Minibinder substitutions against an RNA 2',3'-cyclic phosphodiesterase

The target is RNA 2',3'-cyclic phosphodiesterase from Synergistota.

Target sequence: MPSFSGVLLRTFVCISIPKPQLKVLSGWLSARRRDSHEFRWASPETMHITIKFCGERPPETVDLFLENLKNIRNRGPFEINIKGIGGFPDLIRPKVLWAGVGGDTEALSDIRNEVEKAAHRAFIPGENKKYTPHITLGRRNSDRALTQEALLPMQRTQPFTEPWTVTEIILMRSELSLTGPRYTPLGLFKI

Starting binder sequence: MKTKIRIRKHKDGIIIEIKKGDRDIYIYIKGDEVAVSYVDDKNEPRVEHYTLEEFLENIEEIIS

Predicted complex (target, then binder):
């Protein structure tokens, strides 16, 4: 049973969202906060598109992953936008409310596959689940259906942004704090 | 088919990369701990952990 040292780093690989698109999401969230008090709403500063959650890993594993991520090449640039709304497990009873991703989602999936290969060579377990690119907007601890007052505005006016060009991915460290997660970039990698 | 092996240091351990045809096997050894990454016969990525003794006792099967 392996144990590579005491301190573990919690990390994920992501794509940042540019300020213009964040402004659109922020406006959407401000309107929805008035429609529902059931969600712990994400702050714009923490919003991102997750490519891979890596979990808690020893620093030497994270360092190896950083090395491997540098070798991802010729996968970009590509264009994506924010488009649509969804929920996990669904939009009627969401534990997680999310904005969807449109545009060149095949390129995004290809980057995800390369990140999985880089993680594999760094001894970070892979996932067999289908990749659904998304941006977490809020979380709730209820299994009840959303009220119509909360749901109808979401369905009627869904997030939609102009596209942007993705040129890099980020390995992000996540730490728990009293006010929510604190993110620190460990490396930026051009694609 | 030709087997290619690369060995390098990483922190206080070593990494062994074995390429056999279309198979890639990655091994990280640090002290008594060993991690092995490979793709199984169902084409699924696997990461497995051993003690050094377990790894050495099963090395032929692991790298085959």
């Amino acid at each position: 049973m392996p144990s590579f040292s005491g301190v573990l780093l919690r990390t994920f690989v992501c794509i940042s969202i540019p300020k213009p698109q964040l402004k659109v999401l922020s406006g959407w969230l401000s309107a929805r906060r008035r429609d529902s008090h059931e969600f712990r709403w994400a702050s714009p500063e923490t919003m991102h598109i997750t490519i891979k959650f890596c979990g808690e890993r020893p620093p030497e594993t994270v360092d190896l992953f950083l090395e491997n991520l540098k070798n991802i090449r010729n996968r970009g640039p590509f264009e994506i936008n924010i488009k649509g709304i969804g929920g996990f497990p669904d939009l009627i009873r969401p534990k997680v409310l999310w904005a969807g991703v449109g545009g060149d989602t095949e390129a995004l999936s290809d980057i995800r596959n390369e990140v999985e290969k880089a993680a594999h060579r760094a001894f970070i377990p892979g996932e067999n689940k289908k990749y659904t690119p998304h941006i977490t907007l809020g979380r709730r601890n209820s299994d009840r259906a959303l009220t119509q007052e909360a749901l109808l505005p979401m369905q009627r006016t869904q997030p939609f942004t102009e596209p942007w060009t993705v040129t890099e991915i980020i390995l992000m460290r996540s730490e728990l704090s009293l006010t929510g997660p604190r993110y620190t970039p460990l490396g930026l990698f051009k694609i | 088919m030709k087997t290619k092996i690369r060995i390098r240091k990483h922190k206080d351990g070593i990494i062994i990369e074995i390429k056999k045809g279309d198979r890639d096997i990655y091994i990280y050894i640090k002290g008594d701990e060993v991690a092995v990454s490979y793709v199984d016969d169902k084409n699924e990525p696997r990461v497995e952990h051993y003690t050094l003794e377990e790894f050495l006792e099963n090395i032929e099967e692991i790298i085959s």

Nothing here is measured; all structures and effects on binding are computed predictions.

Step 1. For the variant with p.Lys11Val, p.Ile15Tyr and p.Tyr26Ser, predicted affinity declines from that of the starting design, which remains the reference. In that design, binder Lys11 forms a salt bridge with target Asp63, Ile15 rests against target Leu64, and Tyr26 lies against target Arg121 and Phe123. The variant cannot be placed reliably on the target. Crowding at position 15 or loss of the ring at 26 could be responsible, but neither is isolated.

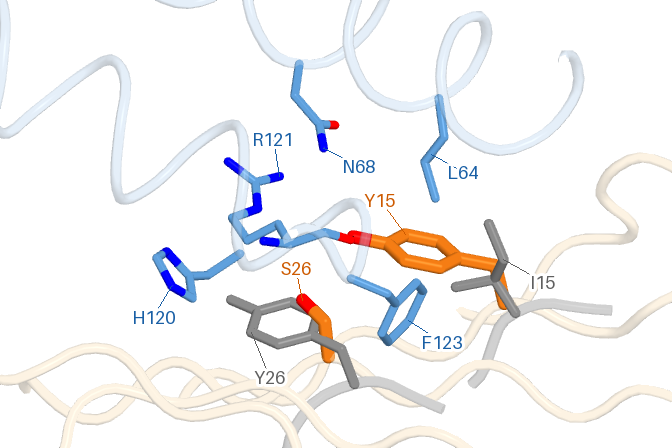
Binder p.Ile15Tyr and p.Tyr26Ser near target Leu64, Arg121 and Phe123, with old side chains gray, new ones orange and target residues blue. Throughout, dashed lines are the polar contacts of just the one model drawn; the text counts only contacts that most of the models share.

Step 2. In the variant with p.Lys11Gly, p.Ala35Val and p.Val39Ile, predicted recognition of the target is poorer. In the reference, binder Ala35 sits against target Phe4 and Phe123, while Val39 grazes target His120. No dependable binding geometry emerges for the variant. A branched valine may fit badly beside the two rings, although the other substitutions could contribute. None is kept.

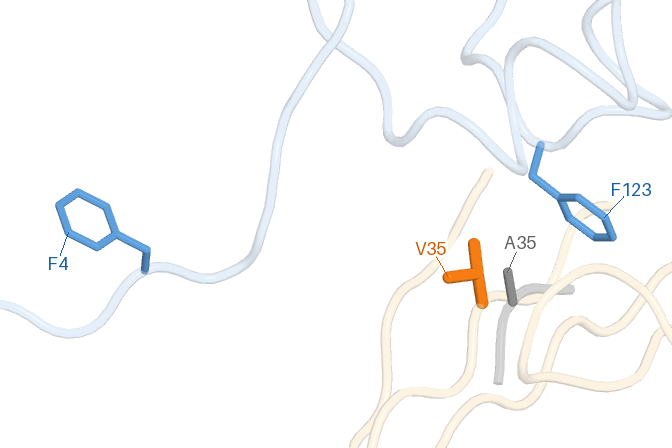
Binder p.Ala35Val beside target Phe4 and Phe123.

Step 3. The binder with p.Val47Ala is expected to bind less avidly than the reference. Binder Val47 contacts target Phe123, and with alanine the position on the target becomes uncertain. The two deleted methyl groups probably supply useful hydrophobic cover for the ring. Val47 stays.

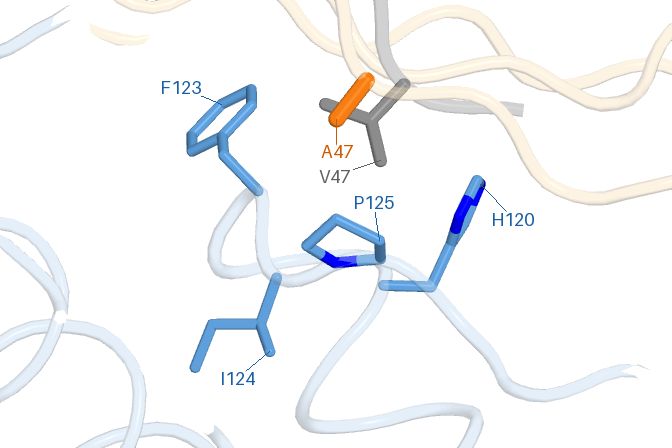
Binder p.Val47Ala with target His120, Phe123, Ile124 and Pro125.

Step 4. For the p.Lys11Gly variant, computed affinity holds about steady. Glycine in this binder loop gives up the contact with target Glu60 and the salt bridge with target Asp63, so these appear dispensable. This also points toward positions 35 or 39 as the source of the decline in step 2. The reference keeps Lys11.

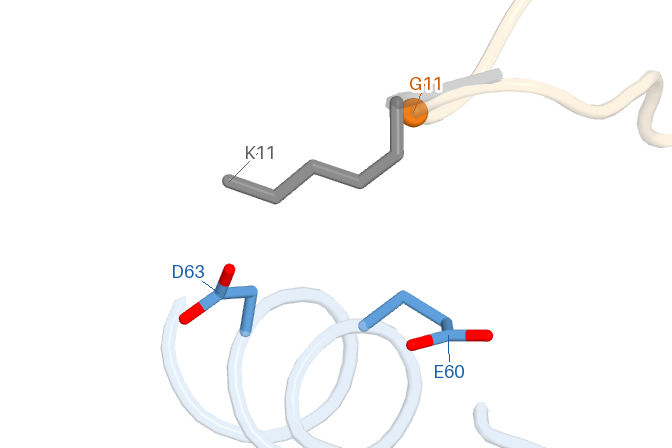
Binder p.Lys11Gly with target Glu60 and Asp63.

Step 5. In the p.His10Tyr variant, predicted recognition is far better. His10, on the binder's first strand, hydrogen-bonds to the backbone of target Glu60 and touches target Asp63 and Leu64. Tyrosine bonds to the backbones of both Glu60 and Leu64 and lies against both residues. Its longer reach and terminal hydroxyl probably anchor it more effectively on this target helix. The variant becomes the reference.

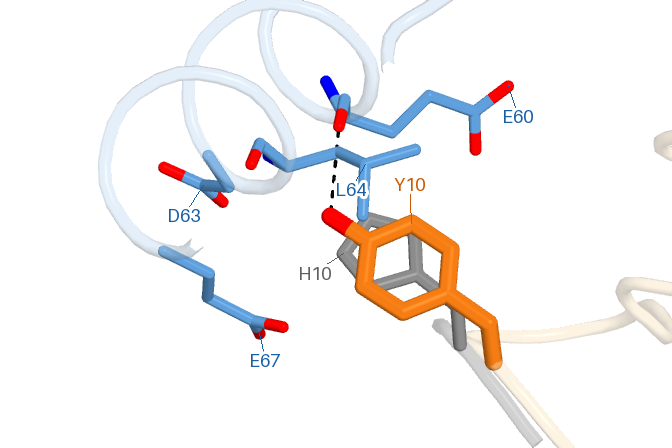
Binder p.His10Tyr with target Glu60, Asp63, Leu64 and Glu67.

Step 6. The binder with p.Asp24Glu is expected to bind about as avidly as the reference. Neither acid at this third-strand position holds a lasting target contact, and the charge is conserved, which plausibly explains the result. Elsewhere, binder Glu33 loses contact with target Ser3 at no evident cost. The reference is unchanged.

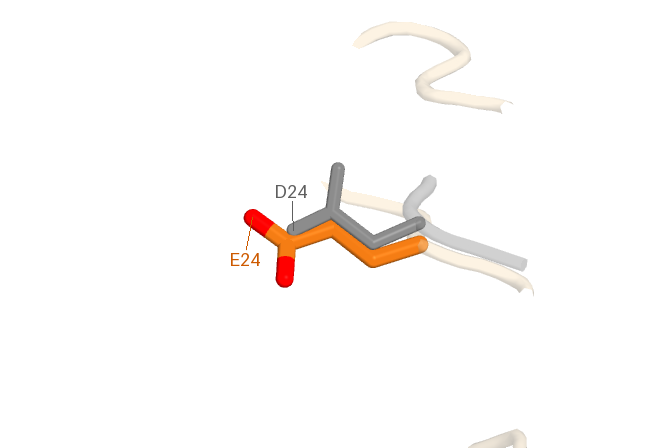
Binder p.Asp24Glu, with no target residue near enough to be drawn.

Step 7. For the variant with p.Glu17Asp, p.Pro45His and p.Arg46Ser, predicted affinity declines sharply. Binder Pro45 only brushes target His120 and Asn128, whereas His45 rests on His120 and makes a backbone-to-backbone hydrogen bond with target Gly126. Binder Asp17 grazes target Arg121, and Val47 gains target Pro125. However, binder position 46 loses its faint contact with His120, and binder Ser37 no longer nestles against that residue. These mixed changes do not explain so large a drop. All three substitutions are discarded.

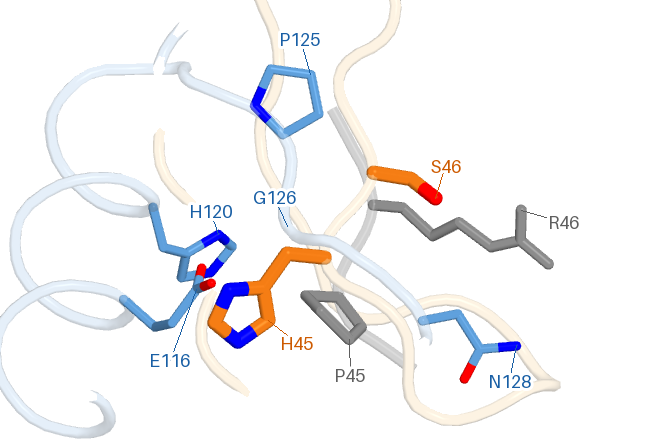
Binder p.Pro45His and p.Arg46Ser with target His120, Pro125, Gly126 and Asn128.

Step 8. In the p.Tyr26Glu variant, modelled recognition is far poorer. Tyr26, on the binder's third strand, spans target His120, Arg121 and Phe123, while the glutamate variant has no trustworthy placement. An acid might in principle pair with the arginine, but this site seems to need a broad aromatic surface. That reading also fits the serine in step 1. Tyr26 stays.

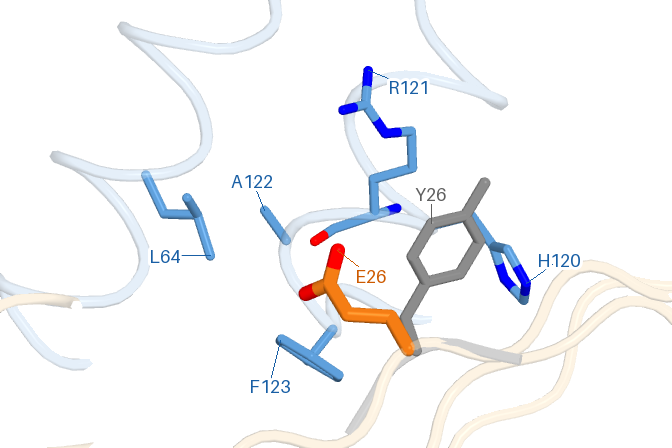
Binder p.Tyr26Glu, laid onto the earlier design's pose, with target His120, Arg121 and Phe123.

Step 9. The binder with p.Lys30Glu, p.Val47Thr and p.His49Asn is predicted to bind far less avidly than the reference. Binder Lys30 normally forms a salt bridge with target Glu60, Val47 meets target Phe123, and His49 touches target Met1 and Pro2. The new contacts cannot be assigned. Repulsion from Glu60 and a hydroxyl beside Phe123 are both plausible causes, inseparable here. The reference stands.

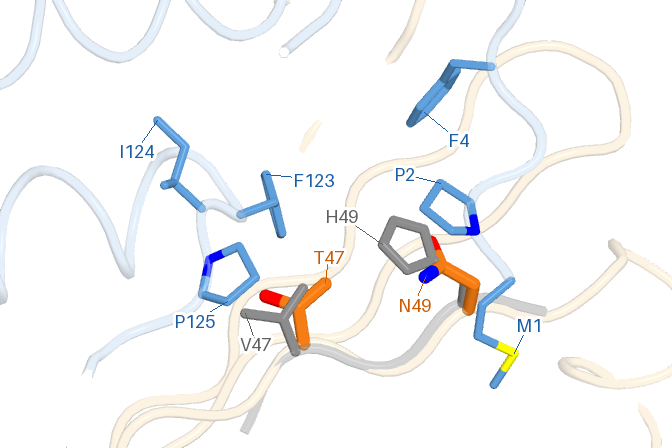
Binder p.Val47Thr and p.His49Asn, overlaid on the earlier design's pose, with target Met1, Pro2 and Phe123.

Step 10. For the p.Glu33Ile variant, predicted affinity is essentially unchanged. Glu33, on the binder's fourth strand, touches target Ser3 and Phe4; isoleucine touches target Pro2 and Phe4, and binder Val47 gains target Pro125. This spot beside the target's N-terminus apparently accepts either an acidic or a hydrophobic side chain. The reference keeps Glu33.

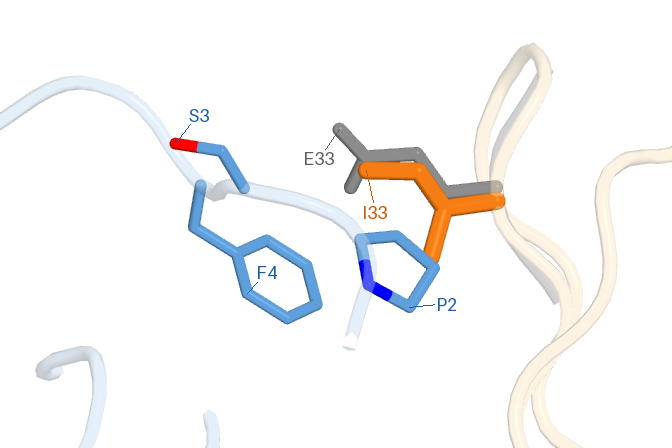
Binder p.Glu33Ile with target Pro2, Ser3 and Phe4.

Step 11. In the variant with p.Lys30Arg, p.Val36Leu and p.Val39Leu, computed recognition is poorer. Arginine preserves the contact with target Phe4 and the salt bridge with target Glu60. Like the valines they replace, the leucines only skim target Phe123 and His120, respectively. Binder Val47 gains target Pro125 and Glu33 loses target Ser3. The contacts offer no clear reason for the decline, and the set is dropped.

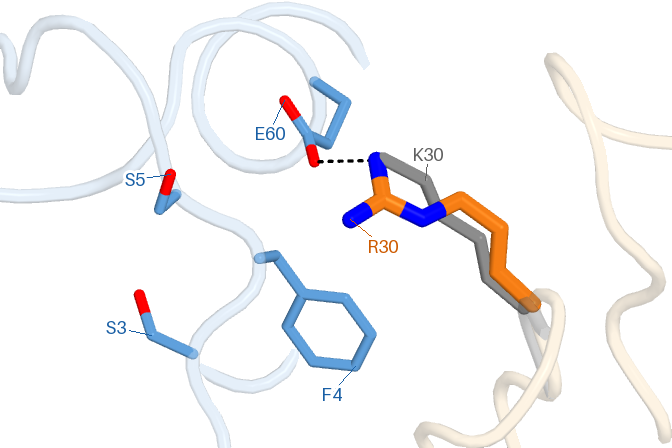
Binder p.Lys30Arg with target Ser3, Phe4, Ser5 and Glu60.

Step 12. The binder with p.Ala35Asp, p.Arg46Tyr and p.Val47Ile is expected to bind much less avidly than the reference. Binder Ala35 and Val47 both lie against target Phe123, and Arg46 lightly touches target His120. The variant settles into no reliable arrangement. Burying aspartate against a phenyl ring is probably costly, although the other two substitutions may share the blame. None is carried forward.

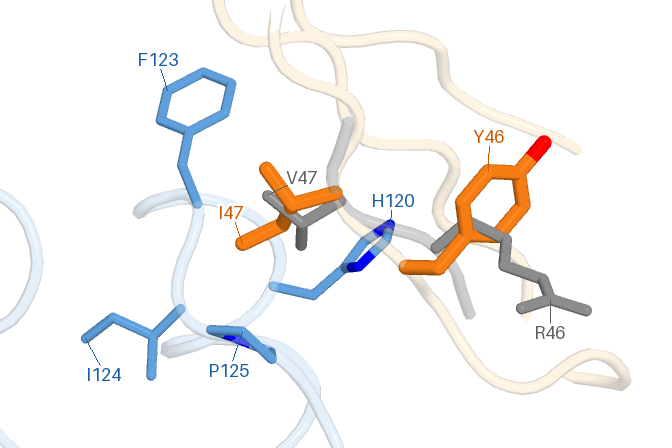
Binder p.Val47Ile and p.Arg46Tyr, superimposed on the earlier design's pose, with target His120, Phe123, Ile124 and Pro125.

Step 13. For the variant with p.Arg6Lys, p.Asp24Glu and p.Pro45Val, predicted affinity improves. Where proline makes only glancing contacts, binder Val45 sits against target His120 and Pro125 and forms a backbone-to-backbone hydrogen bond with target Gly126. The backbone of binder Glu24 now bonds to His120, binder Ser37 adds another bond to it, and binder Val47 reaches Pro125. Position 6 has no persistent contact before or after. Since p.Asp24Glu alone is neutral, valine is a plausible contributor, offering nonpolar surface and the backbone NH that proline lacks. Its effect is not isolated, however, and step 7 shows that the Gly126 bond guarantees no gain. All three substitutions enter the reference.

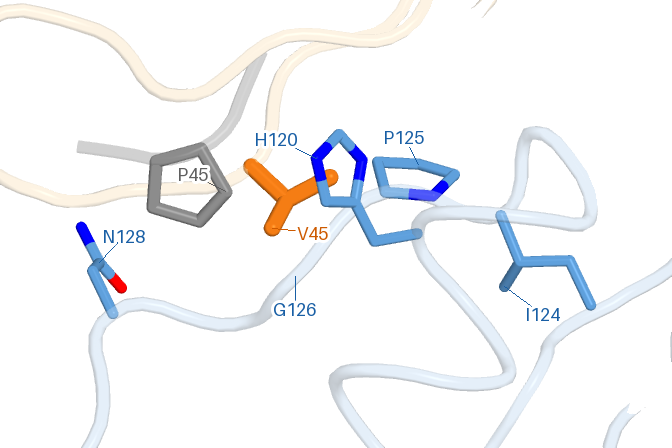
Binder p.Pro45Val with target His120, Pro125, Gly126 and Asn128.

Step 14. In the p.Glu44Val variant, predicted recognition is better. Glu44, on the binder's fifth strand, contacts only target Asn128, whereas valine lies along target Gly126, Glu127 and Asn128. Valine's preference for an extended backbone may steady the strand against this loop, and removing a negative charge near Glu127 may also help. This variant becomes the reference.

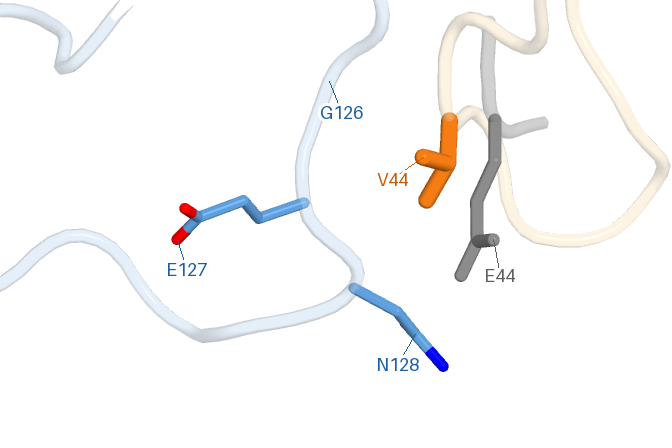
Binder p.Glu44Val with target Gly126, Glu127 and Asn128.

Step 15. The binder with p.Tyr10Leu is predicted to bind far less avidly than the reference. Leucine loses the hydrogen bonds to the backbones of target Glu60 and Leu64 and scarcely reaches Leu64. Binder Lys11 also parts from target Glu60 and Asp63, and target Phe123 loses binder Ala35 while gaining binder Ile15. Hydrophobicity alone seems insufficient here, and the wider changes suggest that tyrosine helps seat the whole binder. Tyr10 stays.

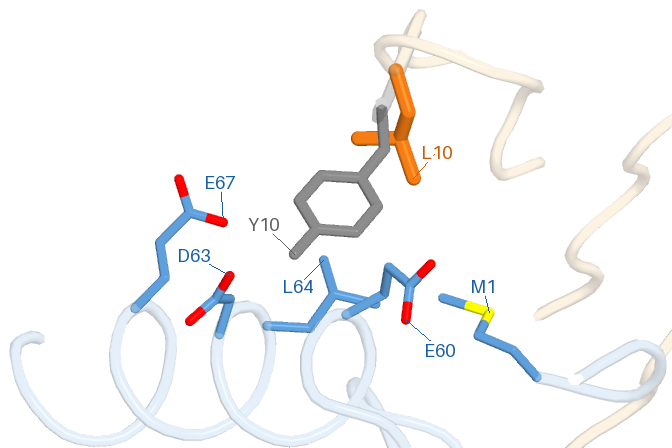
Binder p.Tyr10Leu with target Glu60, Asp63, Leu64 and Glu67.

The best design overall comes from step 14 and is predicted to bind far better than the start, with a confidently modelled interface. It carries p.Arg6Lys, p.His10Tyr, p.Asp24Glu, p.Glu44Val and p.Pro45Val.

Final binder sequence: MKTKIKIRKYKDGIIIEIKKGDREIYIYIKGDEVAVSYVDDKNVVRVEHYTLEEFLENIEEIIS

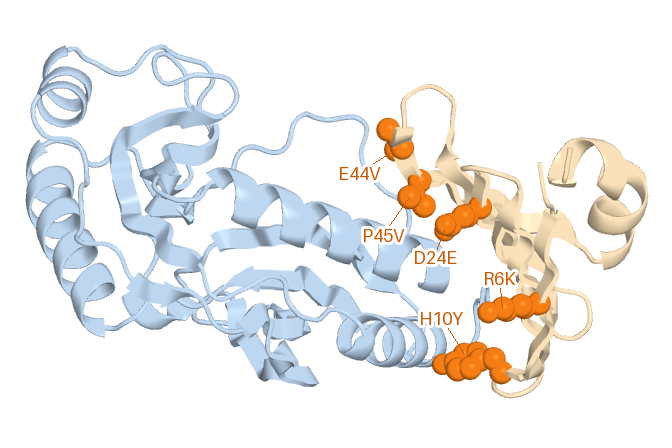
The whole final complex, with the target pale blue, the binder pale orange and side chains that differ from the start as orange spheres.

Against this target, the predictions favor tyrosine at binder position 10, where it can hydrogen-bond to the target helix at Glu60 and Leu64. Around target Phe123, they favor an aromatic ring at binder position 26, valine at 47 and probably a small nonpolar residue at 35, with binder Ser37 bonding to nearby target His120. Along the target loop from Pro125 to Asn128, they favor valine at binder position 44 and, less certainly, at 45. Binder Lys30 appears worth keeping opposite target Glu60, while binder positions 11 and 33 tolerate the single substitutions tried.

The predictions disfavor leucine at binder position 10, glutamate at 26 and alanine at 47. On weaker evidence from combined substitutions, they also argue against an acid facing target Glu60, and against added polarity or extra bulk beside target Phe123.